The starting design is a 124-residue nanobody whose three CDR loops sit against the helicase C-terminal domain of human DDX59, a probable ATP-dependent RNA helicase.

Target sequence: NVRQIILWVEDPAKKKKLFEILNDKKLFKPPVLVFVDCKLGADLLSEAVQKITGLKSISIHSEKSQIERKNILKGLLEGDYEVVVSTGVLGRGLDLISVRLVVNFDMPSSMDEYVHQIGRVGRLGQNGTAITFINNNSKRLFWDIAKRVKPTGSILPPQLLNSP

Starting nanobody: EVQLLESGGGEVQPGGSLRLSCAASGFILYFHPMSWYRQAPGKQREWVSTIIRYFDPYYAESVKGRFTISRDNAKNTLYLQMSSLRAEDTAVYYCATDLTGESTGQRPEEYDYWGQGTLVTVKP

The two are predicted to dock like this:
Amino acid sequence: NVRQIILWVEDPAKKKKLFEILNDKKLFKPPVLVFVDCKLGADLLSEAVQKITGLKSISIHSEKSQIERKNILKGLLEGDYEVVVSTGVLGRGLDLISVRLVVNFDMPSSMDEYVHQIGRVGRLGQNGTAITFINNNSKRLFWDIAKRVKPTGSILPPQLLNSP
Amino acid sequence: EVQLLESGGGEVQPGGSLRLSCAASGFILYFHPMSWYRQAPGKQREWVSTIIRYFDPYYAESVKGRFTISRDNAKNTLYLQMSSLRAEDTAVYYCATDLTGESTGQRPEEYDYWGQGTLVTVKP
């Protein structure tokens, strides 16, 4: 079961909001998976997380070898990393771990990808949370997001609901 | 179709300044990593600077403090303000982007699209 939270966050505020989430004792339950839209963004954000929060953080993306990606995911399960920042191209290895929190720092480019990313949460019978940052950059998906999330009872940002 | 068009190159005296422009079409520049590279005669293409949303721009050590990368999202244009120019800055300057999200920022083979370049000559 996945609690889907949609937050209206303008691009300049996204980093601060992420750090607030990672410092929130009610929400932060490692391991945490953070999705971004490009490899450079994953590397830079992972570095910022570690520098600002002190949490053990690393990035995953296609330039990491298959063996290296496997080792990072194993380390996440074993507590070597508390936060993994990844592009949306993750292998099936995440199906084998229990992730309690997913943050879509960047809204995925499609609803299929959104569903895939939030499906990383709540495995093994545990409740989990998926938090997604949204703003006008993802306007093309607002109707689809509302259609999926509104029936769950989650409160949607008024900026999304009032968009034409 | 994706296009990048550099302009603003030319000849300048040592210590001078130039502003390079890279007009982008076919994609929205803000959403993608944008980089400047340069290639001096007989040398390999060298990374100069990168701008990506959410983060401060960053620079090669050889240009830090002298060059400033920026963008104008309304004009969909990338800029490189160059000051305190030196003879070793002489090169063809290229802008580049990665539309797949696969670039890590510094290796030129990771960029999908390149402009044709604009020549900067700093007189000895």

All structures and binding effects described here are computed, and none has been measured. Residues are numbered sequentially along each chain, not by an antibody scheme.

In CDR2, Arg53 meets the target's acidic Asp11, Asp37 and Asp106, with Tyr54 alongside, while Ile52, Phe55 and Tyr58 cover a stretch of helix bearing target Leu40, Leu44 and Leu45. CDR1 reaches target Asp11 and Asn137, and CDR3 runs past target Lys39, Leu40 and Glu63. Each trial alters the best design so far, called the template.

Trial 1 combines Arg53Lys and Gly101Glu, and the predicted outcome is a greatly destabilized complex. In the template, Arg53 forms salt bridges with the target's aspartate cluster, and Gly101 hydrogen-bonds to target Lys39, backbone to backbone. The variant cannot be placed reliably on the target, and this trial alone does not separate the two changes.

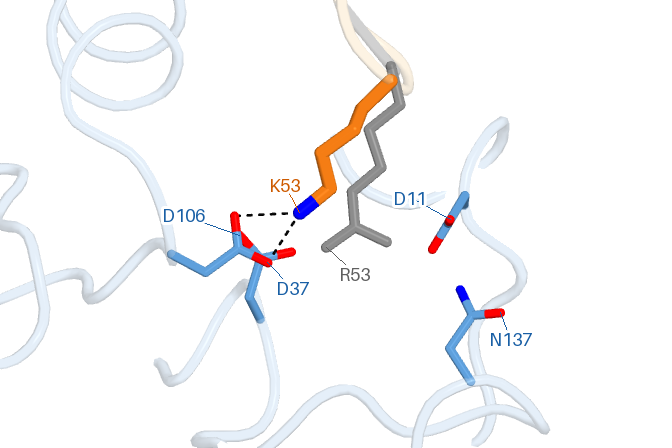
Arg53Lys, with the old side chain in gray, the new one in orange, and target Asp11, Asp37, Asp106 and Asn137 in blue. Dashes in these pictures mark polar contacts in a single prediction; only those that persist from model to model count as bonds in the text.

In trial 2, the binder with Phe31His is predicted to underperform the template by a wide margin. Phe31 in CDR1 rests against target Asn137. The smaller, more polar histidine may pack less well there, although no dependable structure emerges to show this.

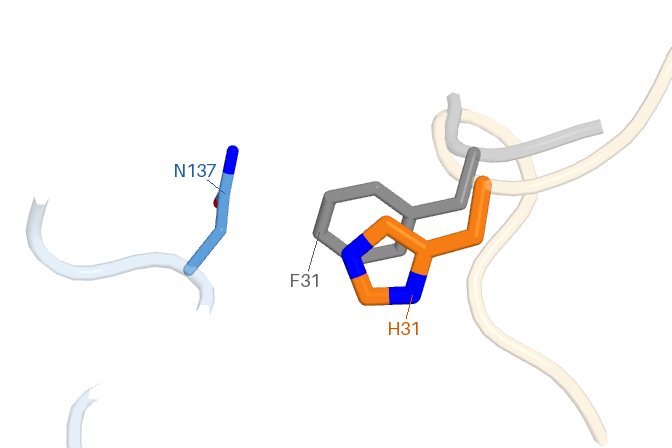
Phe31His beside target Asn137.

When Phe55Met and Glu110Arg are introduced in trial 3, modelled binding declines sharply. Phe55 lies against target Lys15, Leu44 and Leu45, while Glu110 in CDR3 sits near the like-charged target Glu63. Losing the ring may outweigh any relief of repulsion, but the variant's placement is uncertain and neither change is tested alone.

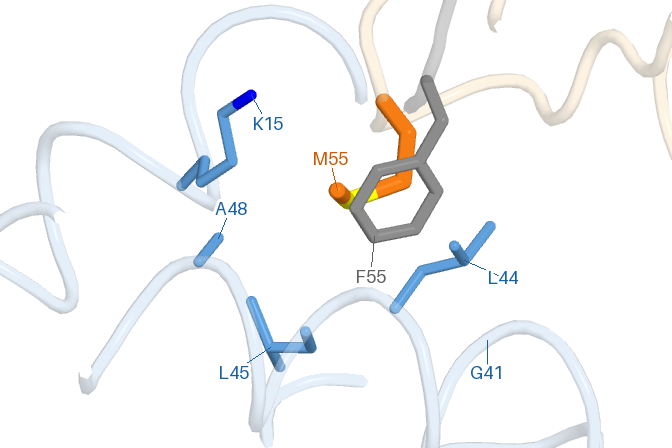
Phe55Met among target Lys15, Gly41, Leu44, Leu45 and Ala48.

In trial 4, there is reason to expect that Arg107Lys makes binding neither stronger nor weaker. Lysine preserves the salt bridge from CDR3 to target Glu63, so either positive side chain appears to serve, although binder Tyr54 loses its packing against target Asp106. The template is retained.

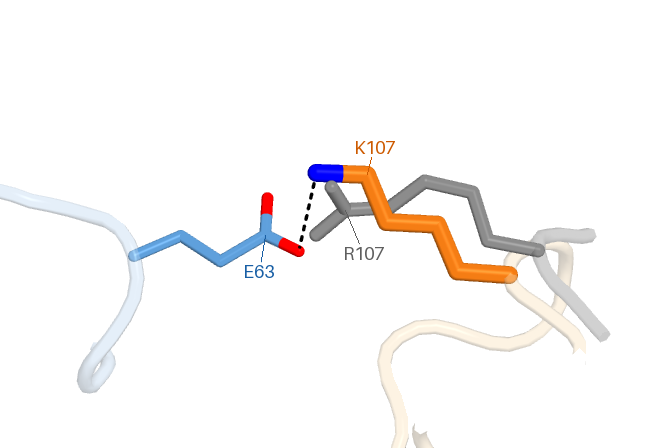
Arg107Lys beside target Glu63.

Trial 5 considers Thr50Glu, for which predicted affinity falls far below the template's. Thr50 in CDR2 only grazes target Leu40, and the variant has no well-defined binding mode. A longer, charged side chain is plausibly ill suited to the edge of this hydrophobic patch.

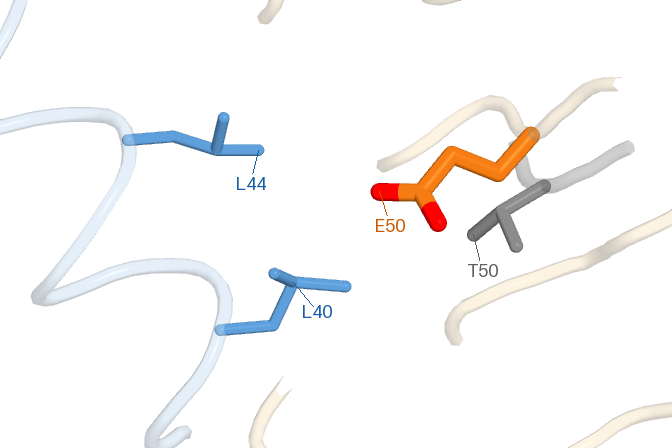
Thr50Glu near target Leu40 and Leu44.

The mutant in trial 6, Arg53Lys alone, is computed to be affinity-reducing. No reliable placement is found, but lysine probably cannot span the target's aspartates as arginine's broad guanidinium group does. The loss is smaller than in trial 1, suggesting that Gly101Glu adds a penalty there.

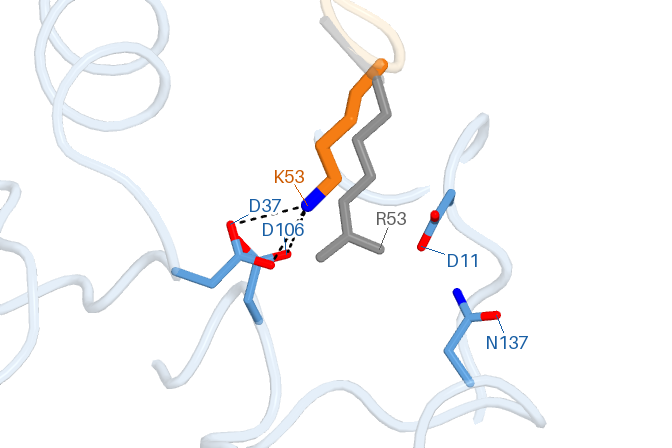
Arg53Lys facing target Asp11, Asp37, Asp106 and Asn137.

The predicted outcome of Thr104Lys, in trial 7, is a much less stable complex. Thr104 in CDR3 nestles against target Lys39 and Glu63. Lysine might crowd this spot or repel Lys39, though the variant's structure is too uncertain to tell.

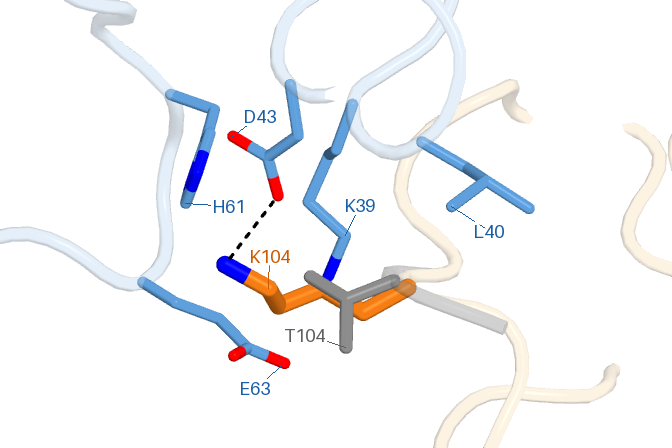
Thr104Lys near target Lys39, Leu40, Asp43, His61 and Glu63.

In trial 8, the binder with Tyr58Leu is predicted to outbind the template slightly. Tyr58 leans on target Leu40, whereas leucine makes no persistent target contact in this model, so the contacts do not explain the small gain. The variant becomes the template.

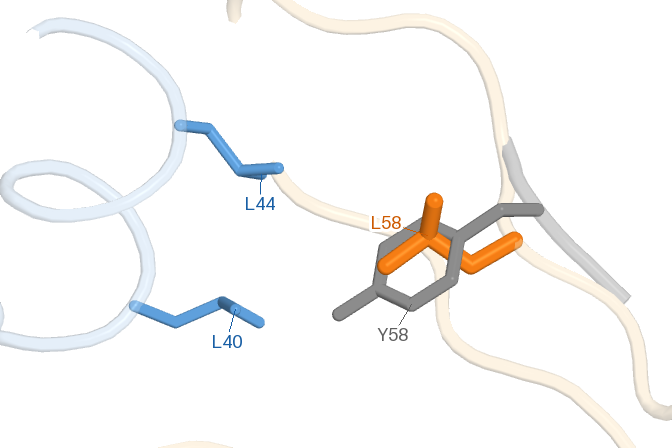
Tyr58Leu near target Leu40 and Leu44.

When Thr100Lys is introduced in trial 9, computed binding improves. Neither residue at this CDR3 position touches the target consistently, leaving the cause unclear. The change is carried forward with Tyr58Leu.

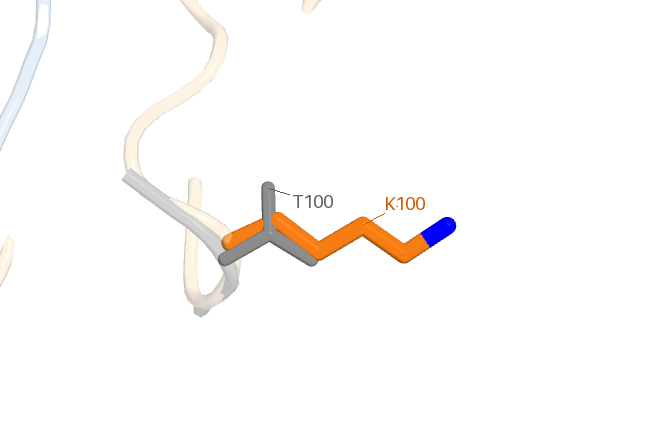
Thr100Lys, with no target residue close enough to be drawn.

Trial 10 applies Arg53Lys to the updated template, where it is expected to make binding weaker. Lysine keeps the salt bridges to target Asp37 and Asp106 but loses the one to Asp11. Binder Tyr30 also stops packing against Asp11, and Tyr54 loses its hydrogen bonds to target Lys14 and Lys15. New packing of Ile52 against target Cys38, and of Phe55 against target Gly41, apparently does not compensate. Arginine therefore seems to organize its neighbours as well as supply charge.

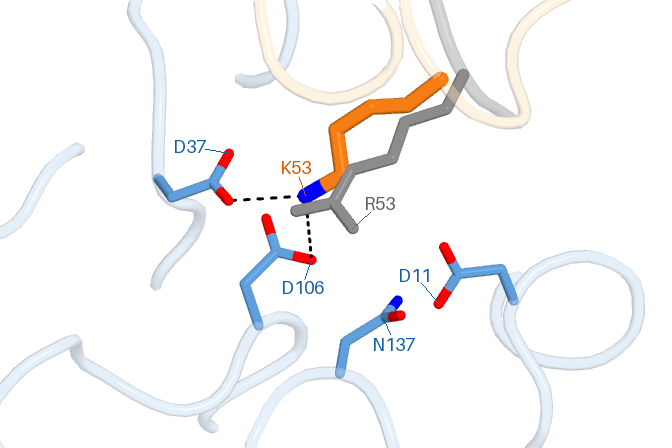
Arg53Lys among target Asp11, Asp37, Asp106 and Asn137.

Trial 11 considers Phe31Gln, which lowers predicted affinity relative to the template. Packing against target Asn137 gives way to glancing contact with it and with Asp37, and binder Arg53 now lies near the positive target Lys14. As with histidine, a polar side chain seems a poor substitute for the phenyl ring.

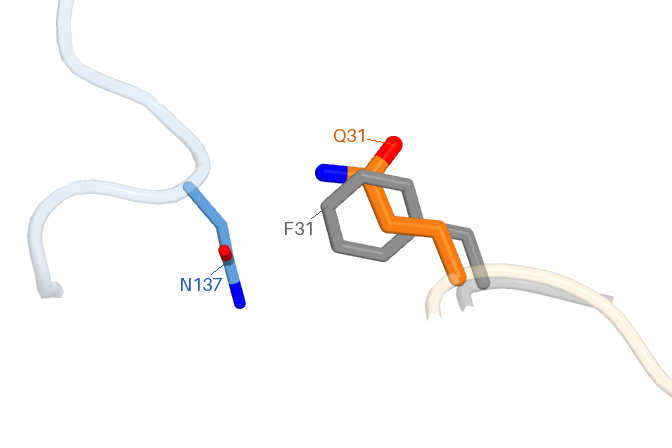
Phe31Gln beside target Asn137.

The double mutant in trial 12, Glu110Asp with Tyr111Glu, is computed to be strongly affinity-enhancing. Neither CDR3 position holds a lasting target contact in the template. Afterwards, Asp110 sits near the like-charged target Glu63, Glu111 still has no regular partner, and binder Ser103 loses its backbone hydrogen bond to target Leu40. These contacts do not account for the gain, which might reflect loop shape or overall charge. Both changes enter the template.

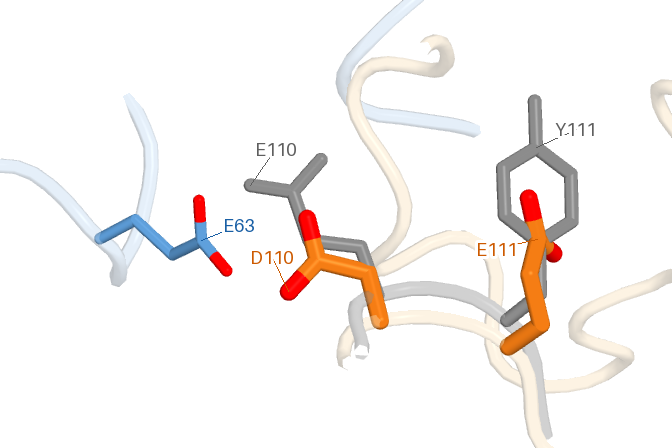
Glu110Asp and Tyr111Glu with target Glu63.

Trial 13 makes the reversions Lys100Thr and Asp110Glu, and the predicted outcome is a complex of about the same stability. Position 100 still lacks a consistent contact and position 110 stays near target Glu63, while binder Pro33 loses its packing against target Cys38. This variant differs from the trial 8 design only by Tyr111Glu, which points to that change as the main source of the gain in trial 12. The template keeps Lys100 and Asp110.

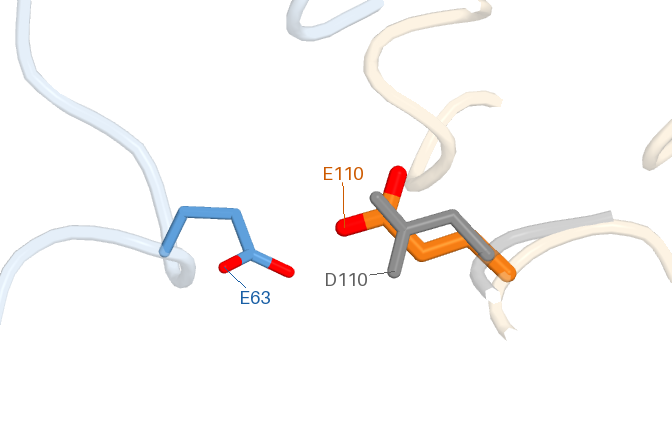
Asp110Glu beside target Glu63.

In trial 14, the binder with Pro33Val and Glu102Gln is predicted to roughly match the template. In CDR1, valine packs against target Leu40, whereas proline meets Cys38. In CDR3, glutamine keeps the hydrogen bond to target Ser62 but gives up the packing and salt bridge with Lys39, and binder Thr104 gains contact with Leu40. Gains and losses may cancel, and neither change is kept.

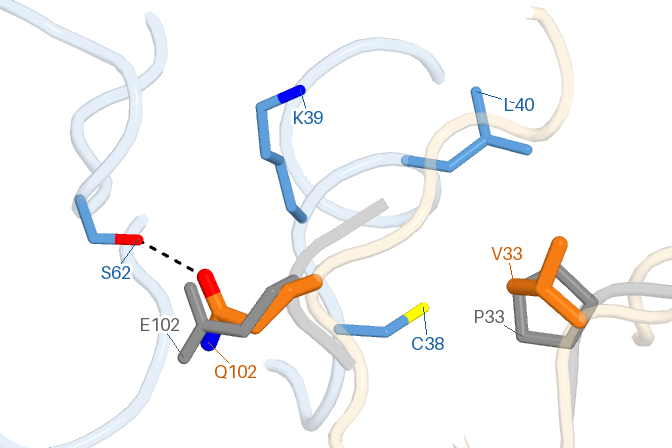
Glu102Gln and Pro33Val with target Cys38, Lys39, Leu40 and Ser62.

The best design overall is that of trial 12, carrying Tyr58Leu, Thr100Lys, Glu110Asp and Tyr111Glu. It is predicted to bind far better than the starting nanobody, and its interface is modelled with confidence.

Final nanobody: EVQLLESGGGEVQPGGSLRLSCAASGFILYFHPMSWYRQAPGKQREWVSTIIRYFDPLYAESVKGRFTISRDNAKNTLYLQMSSLRAEDTAVYYCATDLKGESTGQRPEDEDYWGQGTLVTVKP

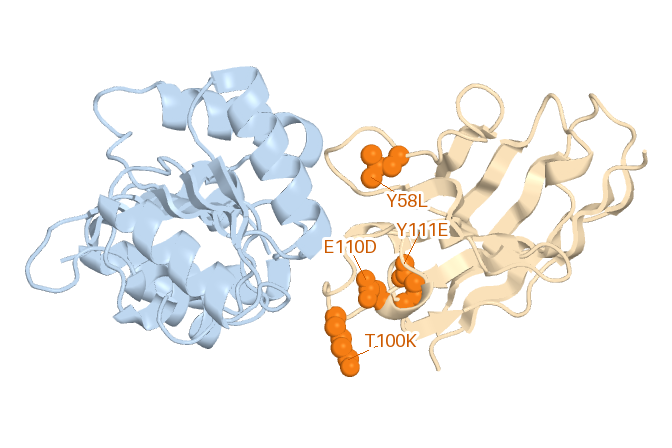
The whole final complex, with the target in pale blue, the binder in pale orange and the side chains that differ from the start as orange spheres.

Against this target, the predictions favor an interface centred on CDR2. Position 53 calls for arginine to engage target Asp11, Asp37 and Asp106. Beside it, Tyr54 supplies aromatic packing and hydrogen bonds, and hydrophobic Ile52, Phe55 and, in the final model, Leu58 cover the target's leucine patch, although positions 52 and 54 are never varied. Phenylalanine is preferred at 31, against target Asn137. In CDR3, Gly101 and Glu102 hold target Lys39, and glutamate is favored over tyrosine at 111 despite lacking a steady contact.

The predictions disfavor lysine at binder positions 53 and 104, histidine or glutamine at 31, and glutamate at 50. Gly101Glu and the pairing of Phe55Met with Glu110Arg also warrant caution, though none of these changes is examined alone.